Side-chain replacements in a nanobody against elongation factor 1-beta

Target, elongation factor 1-beta from Thermoprotei (possibly a single domain): MARVAVLIRVLPEDAELKPEELKNRIAEKLPQKYQIAQYQAEPIAFGLEALRMVIFMPEETEGGTEELETIIQSVPGVSQLDVLNVTRLQE

Starting nanobody (VHH): EVQLVESGGGVVQPGGSLRLSCAASGFTISDDAMYWYRQAAGIERELIATILSDGTIHYVDSVKGRFTISRDNSENTMYLQMNSLRAEDTGLYYCARTDYLELVSKYWGQGTLVTVSS

Modelled complex:
């Protein structure tokens, strides 16, 4: 089954909410077809860190990344989300 | 600097077992997508096992049920437990890291040789 890697940057509402915690909250809400392949903290300012995530999902997902974005935006502590890149996986 | 060092290869009889290690430095192994590949002589490298940051694991059919991928985050090391080895498992085994956060970059170890023969 063909998959894509989606690079997402997520800003927390609160500087005390660290990227690993935010990633765990997101992981709890993600359906199994969305898999977190990689994540990294990105320092921004004033002790605030963004969460950068790479999510694998089926290439043929209806609506592209729309469902994924809606789910992540609904997670407590998420302020803002940006899809930075979508790349086809070569497996 | 990212480095991956495989170890644990050797000569083993059919039906035997080996445990391969992939020691990682320059990054945190549990944050990334990590892979085991193997390469028999004259053939392209074959992906055999995957472990993702969220713990999702995949195996190719030819090794499913015989090989187990795992990691020890305190040692920053990934493992491949290989059981019920067959002659066709002979080859050079590589661990790999793919960094999807940049322009997709793949990092390889130098490989560890597994020979399954009588």
């Amino acid at each position: 089954m063909a998959r894509v890697a989606v690079l997402i940057r997520v800003l927390p509402e609160d500087a005390e909410l660290k990227p690993e915690e935010l990633k765990n909250r997101i992981a709890e809400k993600l359906p199994q077809k969305y898999q977190i392949a990689q994540y990294q903290a990105e320092p921004i300012a004033f002790g605030l860190e963004a969460l950068r995530m790479v999510i694998f999902m089926p290439e043929e997902t209806e609506g592209g990344t729309e469902e994924l974005e809606t789910i992540i935006q609904s997670v407590p502590g998420v302020s803002q989300l940006d899809v930075l890149n979508v790349t086809r996986l070569q497996e | 600097e990212v480095q991956l060092v495989e170890s644990g290869g050797g000569v083993v009889q059919p039906g035997g077992s080996l445990r391969l290690s992939c020691a990682a430095s320059g990054f945190t192994i549990s944050d990334d997508a990590m892979y085991w590949y193997r390469q028999a002589a004259g053939i392209e490298r074959e992906l055999i096992a995957t472990i993702l940051s969220d713990g999702t694991i995949h195996y190719v059919d030819s090794v499913k049920g015989r090989f187990t991928i795992s990691r020890d985050n305190s040692e920053n090391t990934m493992y491949l437990q290989m059981n019920s080895l067959r002659a066709e498992d002979t080859g050079l085994y590589y661990c790999a890291r793919t960094d999807y956060l940049e322009l997709v970059s793949k990092y390889w170890g130098q490989g560890t040789l597994v020979t399954v023969s009588s």

The site lies mainly on the target's β-strands, at Q35 through Q40 and at R52, V54 and F56, with L89 contributed by a loop. The binder's CDR1 (D31, A33) and CDR2 (S53, D54) form backbone hydrogen bonds with target I36, A37 and Y39, while CDR3 lays Y100 and L101 over the surface around target V54. Numbering is sequential along each chain and follows no antibody scheme. All structures and binding effects described here are computed, and none has been measured. Each variant is made from, and compared with, the running best, which is initially the starting design.

With L52M in CDR2, predicted binding is much weaker. Binder L52 rests against target Q35, A37 and F56, whereas the methionine variant cannot be placed reliably. Both side chains are hydrophobic, so the compact, branched shape of leucine may matter here. Leucine stays.

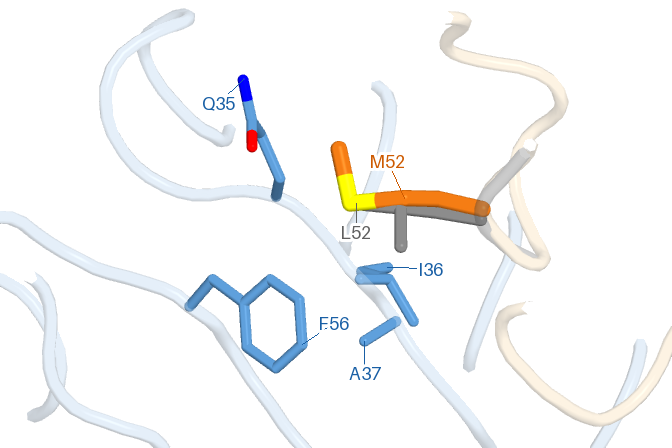
L52M, laid onto the earlier pose, with the old side chain in gray, the new in orange, and target Q35, I36, A37 and F56 in blue. Here and below, any dashes link polar atoms that lie close in one sampled model; the discussion ignores those that don't recur across predictions.

Y100F in CDR3 is strongly disfavored by the calculation. Binder Y100 covers target V54, F56 and L89, and its backbone hydrogen-bonds to target Q38. With phenylalanine, no dependable binding geometry emerges. Only the hydroxyl is removed, and the modelled contacts do not explain why that costs so much.

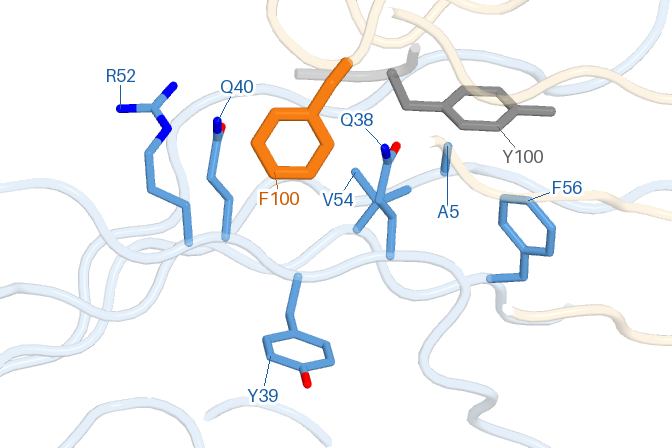
Y100F among target residues including Q38, V54 and F56.

For D31T in CDR1, predicted affinity rises. Threonine keeps the backbone pairing and packing with target Y39 but gives up aspartate's additional hydrogen bond to it. Meanwhile, binder S53 trades its packing against target A37 for hydrogen bonds to the backbone of target I36, A37 and Q38. The benefit may come from this adjustment or from removing a negative charge. D31T becomes the running best.

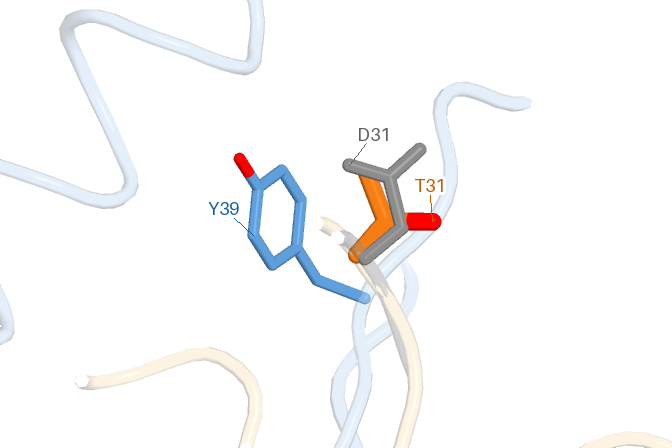
D31T beside target Y39.

Y100L makes predicted binding much weaker. Leucine preserves the backbone bond to target Q38 and still meets target V54 and F56, but it no longer reaches L89. A smaller aliphatic group probably covers this hydrophobic patch less fully than tyrosine does.

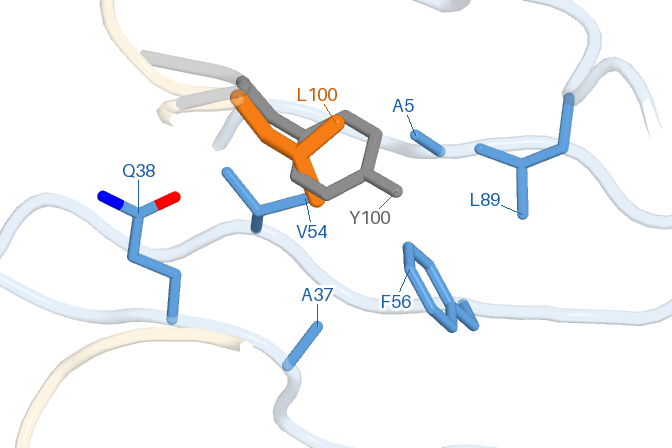
Y100L with target Q38, V54, F56 and L89.

The calculation strongly disfavors T31S+L52F. In the running best, binder T31 lies against target Y39 and binder L52 against target Q35, A37 and F56, but the variant's placement is too uncertain to assign contacts. The phenyl ring may crowd its surroundings, although its effect cannot be separated from that of the serine.

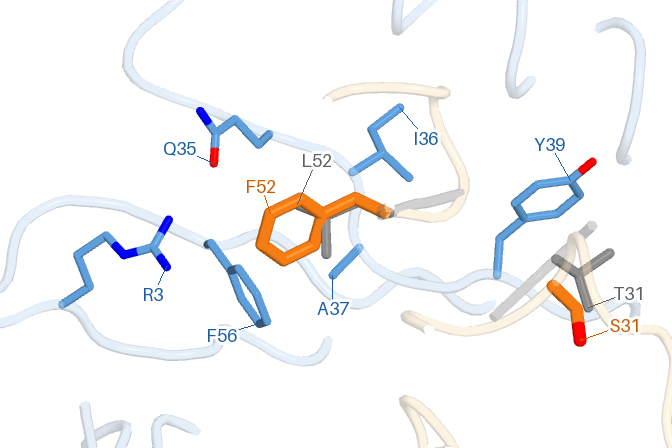
T31S+L52F, laid onto the earlier pose, near target Q35, A37, Y39 and F56.

With R97W+Y100L in CDR3, predicted affinity falls. Binder R97 only grazes target Q38, and tryptophan finds no lasting contact, while binder L100 again misses target L89. The loss is smaller than for Y100L alone, which suggests that R97W compensates in part, though the contacts do not show how.

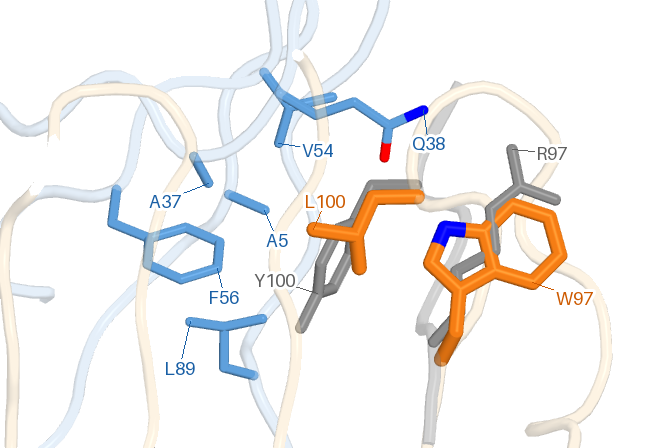
R97W+Y100L with target Q38, V54, F56 and L89.

D99Y+E102Y, also in CDR3, gives much weaker predicted binding. The hydrogen bond from binder position 99 moves from target Q38 to Q40, and the salt bridge between binder E102 and target R52 gives way to simple packing. New contacts from binder T98, Y100 and L101 do not make up the difference. Losing the charge pair is a plausible cause, but neither replacement is tested alone.

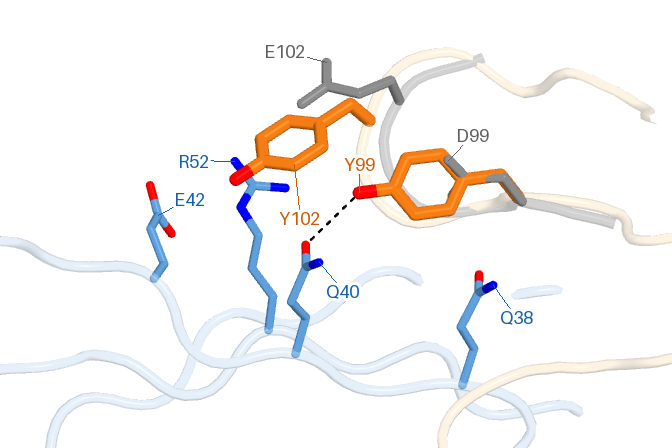
D99Y+E102Y with target Q38, Q40, E42 and R52.

For S53V in CDR2, predicted affinity falls sharply. Serine hydrogen-bonds to the backbone of target I36, A37 and Q38. Valine instead lies against target I36 through Y39, and its backbone pairs with I36 in place of A37. So close to the target's main chain, a β-branched side chain is probably too bulky.

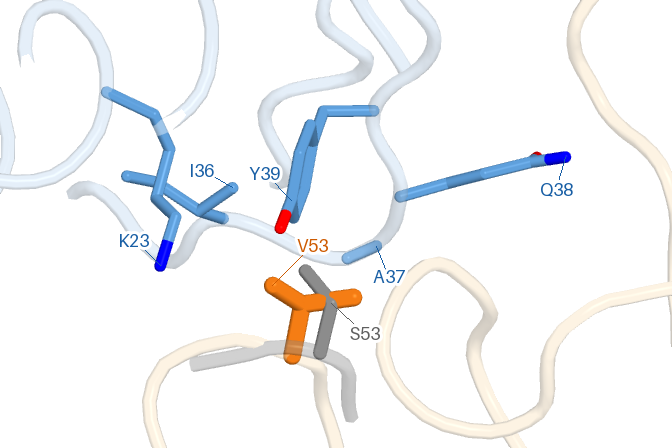
S53V alongside target I36, A37, Q38 and Y39.

Y35W in CDR1 is disfavored by the calculation. Binder Y35 makes only glancing contact with target F56, whereas tryptophan settles against it, and binder Y100 gains contact with target A5. These gains do not explain the result, and they show that added contact need not improve a design.

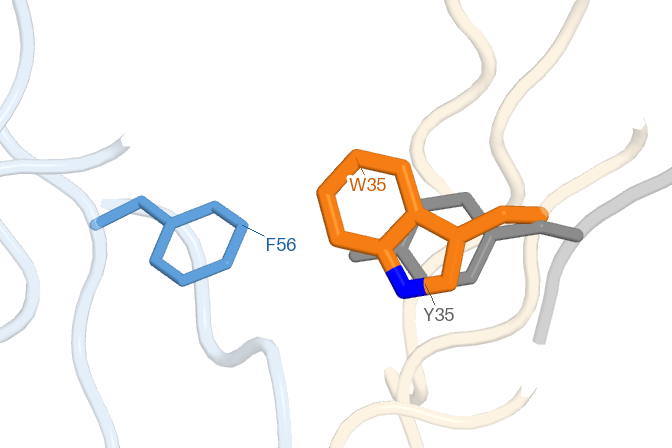
Y35W beside target F56.

With L52M+Y100M, predicted binding is much weaker. Binder L52 and Y100 both touch target F56 in the running best, and with flexible methionines in their places the calculation finds no reliable arrangement. L52M alone has a similar effect in the starting design, so the share due to Y100M is unknown.

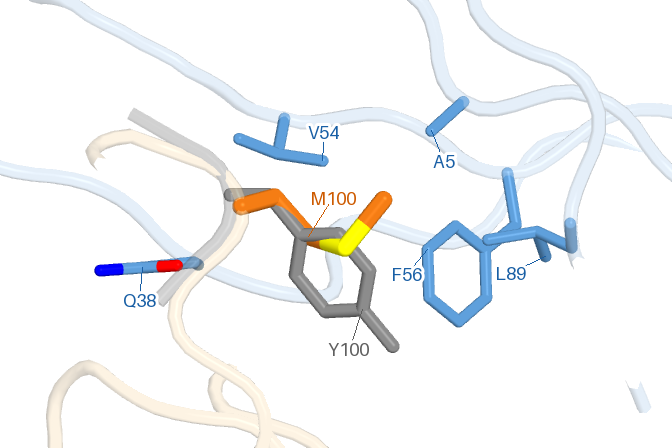
The Y100M replacement with target Q38, V54, F56 and L89.

A33E+S53T brings a large fall in predicted affinity. Binder A33 and S53 both form backbone hydrogen bonds with target A37, while the variant has no trustworthy pose. Each replacement adds bulk close to the target strand, and glutamate adds charge, so either could disturb the pairing.

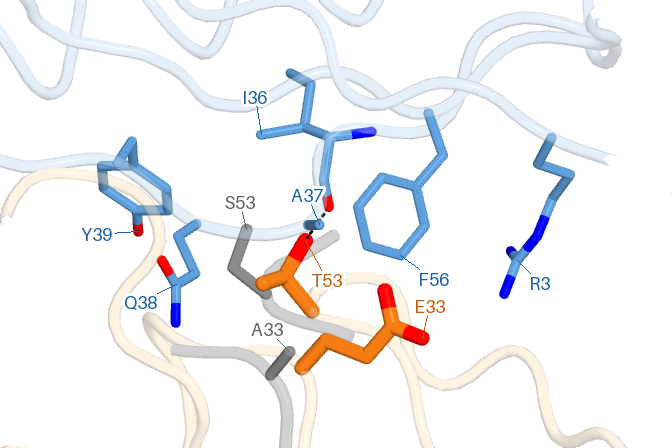
A33E+S53T near target I36, A37, Q38, Y39 and F56.

T56Y in CDR2 is heavily disfavored by the calculation. Threonine just brushes target Q35, whereas tyrosine reaches target A27 and I36 and hydrogen-bonds to the I36 backbone. The binder shifts, gaining contacts through its Y35, L47 and T50, but its T31 loses hold of target Y39 and its D32 stops packing against target Q38. Accommodating the ring appears to cost CDR1 part of its grip.

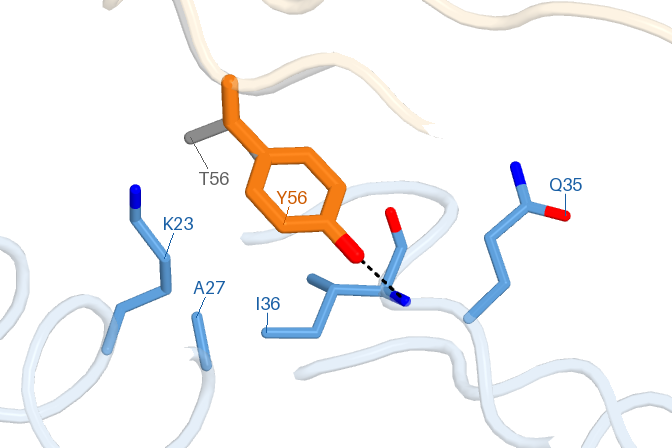
T56Y, with the old binder laid onto the new pose, near target K23, A27, Q35 and I36.

With S53A, predicted binding is stronger. Alanine gives up the hydrogen bonds of the serine hydroxyl, yet its backbone pairs with both target I36 and A37, and it fits against target Q38 and Y39. Binder D54 also gains contact with target Q35. Together with the valine result, this suggests that small size matters more here than a hydroxyl. The running best is now D31T+S53A.

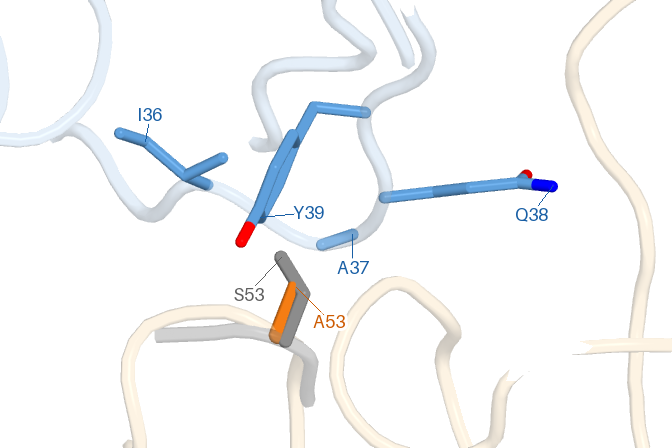
S53A alongside target I36, A37, Q38 and Y39.

The calculation favors T31H+D32N in CDR1. Histidine retains the backbone pairing and packing with target Y39 and adds a hydrogen bond to it. Asparagine keeps the hydrogen bond to target Q38, though not the packing. The added bond or the removal of another negative charge could be responsible, and the two are not separated. Both replacements join S53A in the running best.

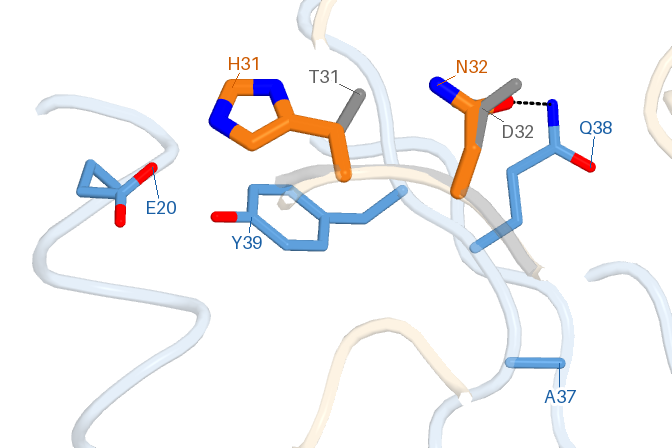
T31H+D32N with target E20, A37, Q38 and Y39.

For Y100I, predicted affinity falls steeply. Like leucine, isoleucine keeps the backbone bond to target Q38 and the contacts with target V54 and F56 but loses L89. Small changes nearby, including binder L101 reaching target L7, do not compensate. The reach of tyrosine again seems important.

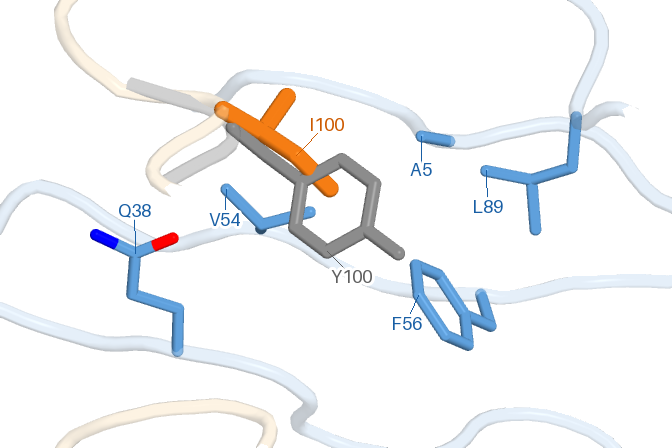
Y100I with target Q38, V54, F56 and L89.

L52T leaves predicted binding weaker. Threonine still touches target A37 and F56 but lacks leucine's contact with target Q35, and binder A53 loses its contact with target Q38. A shorter, more polar side chain probably fills this spot less well.

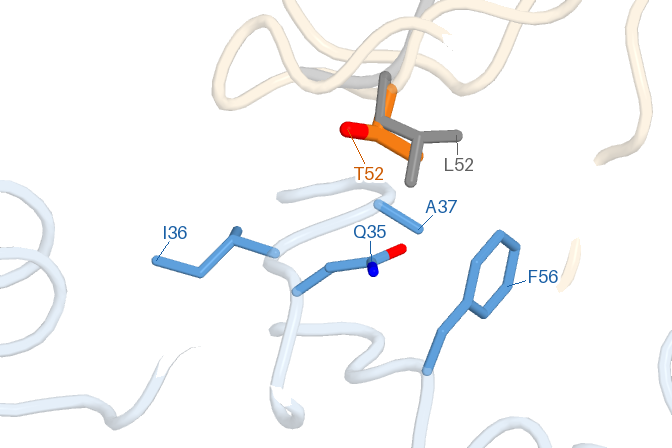
L52T with target Q35, I36, A37 and F56.

With Y35E, predicted binding is essentially unchanged. The marginal contact between binder Y35 and target F56 disappears, and glutamate finds no stable partner. Binder A33 and A53 also lose some packing, without evident cost. The tyrosine appears to contribute little, and the running best stays as it is.

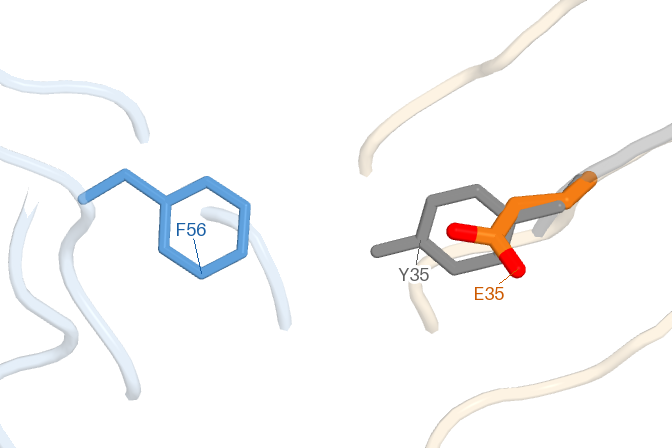
Y35E beside target F56.

T56V+Y100R is strongly disfavored by the calculation. Valine maintains threonine's contact with target Q35, but arginine leaves target V54, F56 and L89, keeping only the backbone bond to target Q38. Binder N32 and D99 lose their hydrogen bonds to that same glutamine. Putting a charged residue at the hydrophobic patch is the likelier cause, although the valine may contribute.

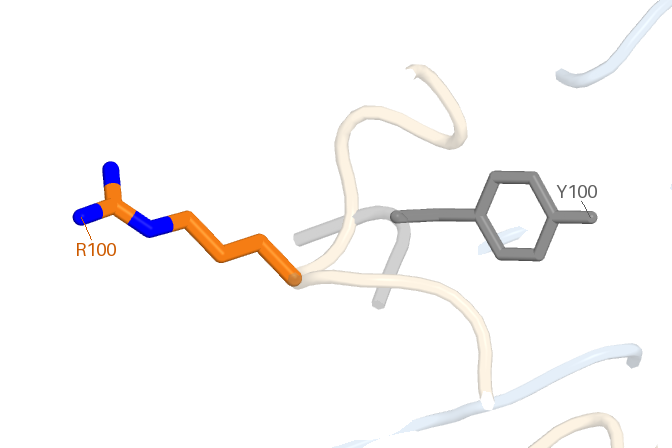
The Y100R replacement, with the old binder laid onto the new pose.

With D99T, predicted affinity falls. Threonine hydrogen-bonds to target Q38 as aspartate does, while binder Y100 gains contact with target A5 and binder A53 loses contact with target Q38. A carboxylate may be the better partner for the glutamine, but the contacts offer no clear explanation.

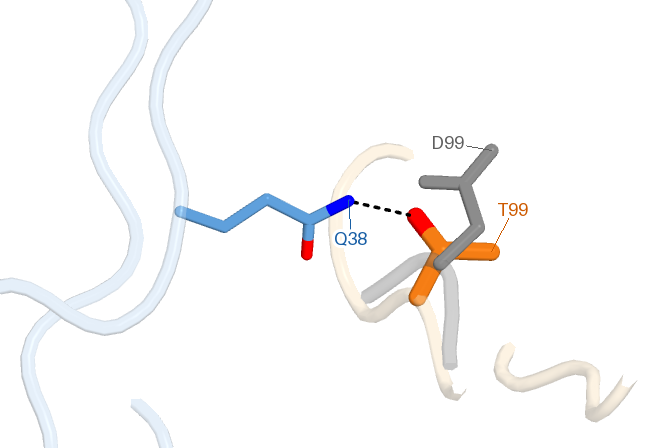
D99T beside target Q38.

The best design of the series is D31H+D32N+S53A relative to the start. Its predicted binding is much stronger than that of the starting design, and its interface is modelled with confidence.

Final nanobody: EVQLVESGGGVVQPGGSLRLSCAASGFTISHNAMYWYRQAAGIERELIATILADGTIHYVDSVKGRFTISRDNSENTMYLQMNSLRAEDTGLYYCARTDYLELVSKYWGQGTLVTVSS

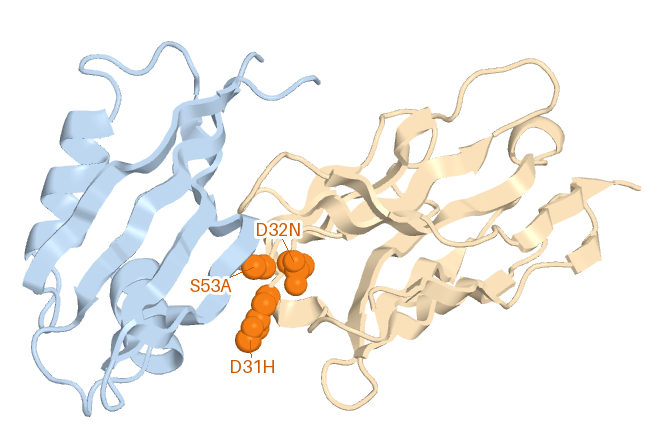
The whole final complex, with the target in pale blue, the binder in pale orange and the side chains that differ from the start as orange spheres.

Against this target, the predictions favor a binder that pairs its backbone closely with the target strand from I36 to Y39, using binder positions 31, 33, 53 and 54. Alanine is the best residue tried at binder position 53, and it is also retained at 33. Histidine at binder position 31 and asparagine at 32 are favored as a pair, hydrogen-bonding to target Y39 and Q38. The hydrophobic surface around target F56 is best served by binder L52 and by binder Y100, which spans target V54, F56 and L89, with binder L101 alongside. Among the polar contacts, the predictions favor keeping binder D99 at target Q38 and, less certainly, the salt bridge from binder E102 to target R52.

On the binder, the predictions argue against replacing Y100, even with phenylalanine, and against methionine or threonine at 52, valine at 53, tyrosine at 56 and tryptophan at 35, although position 35 tolerates glutamate. Overall, they favor small side chains where the backbones meet and well-fitted nonpolar surfaces over the hydrophobic patch, with no extra bulk at the edges.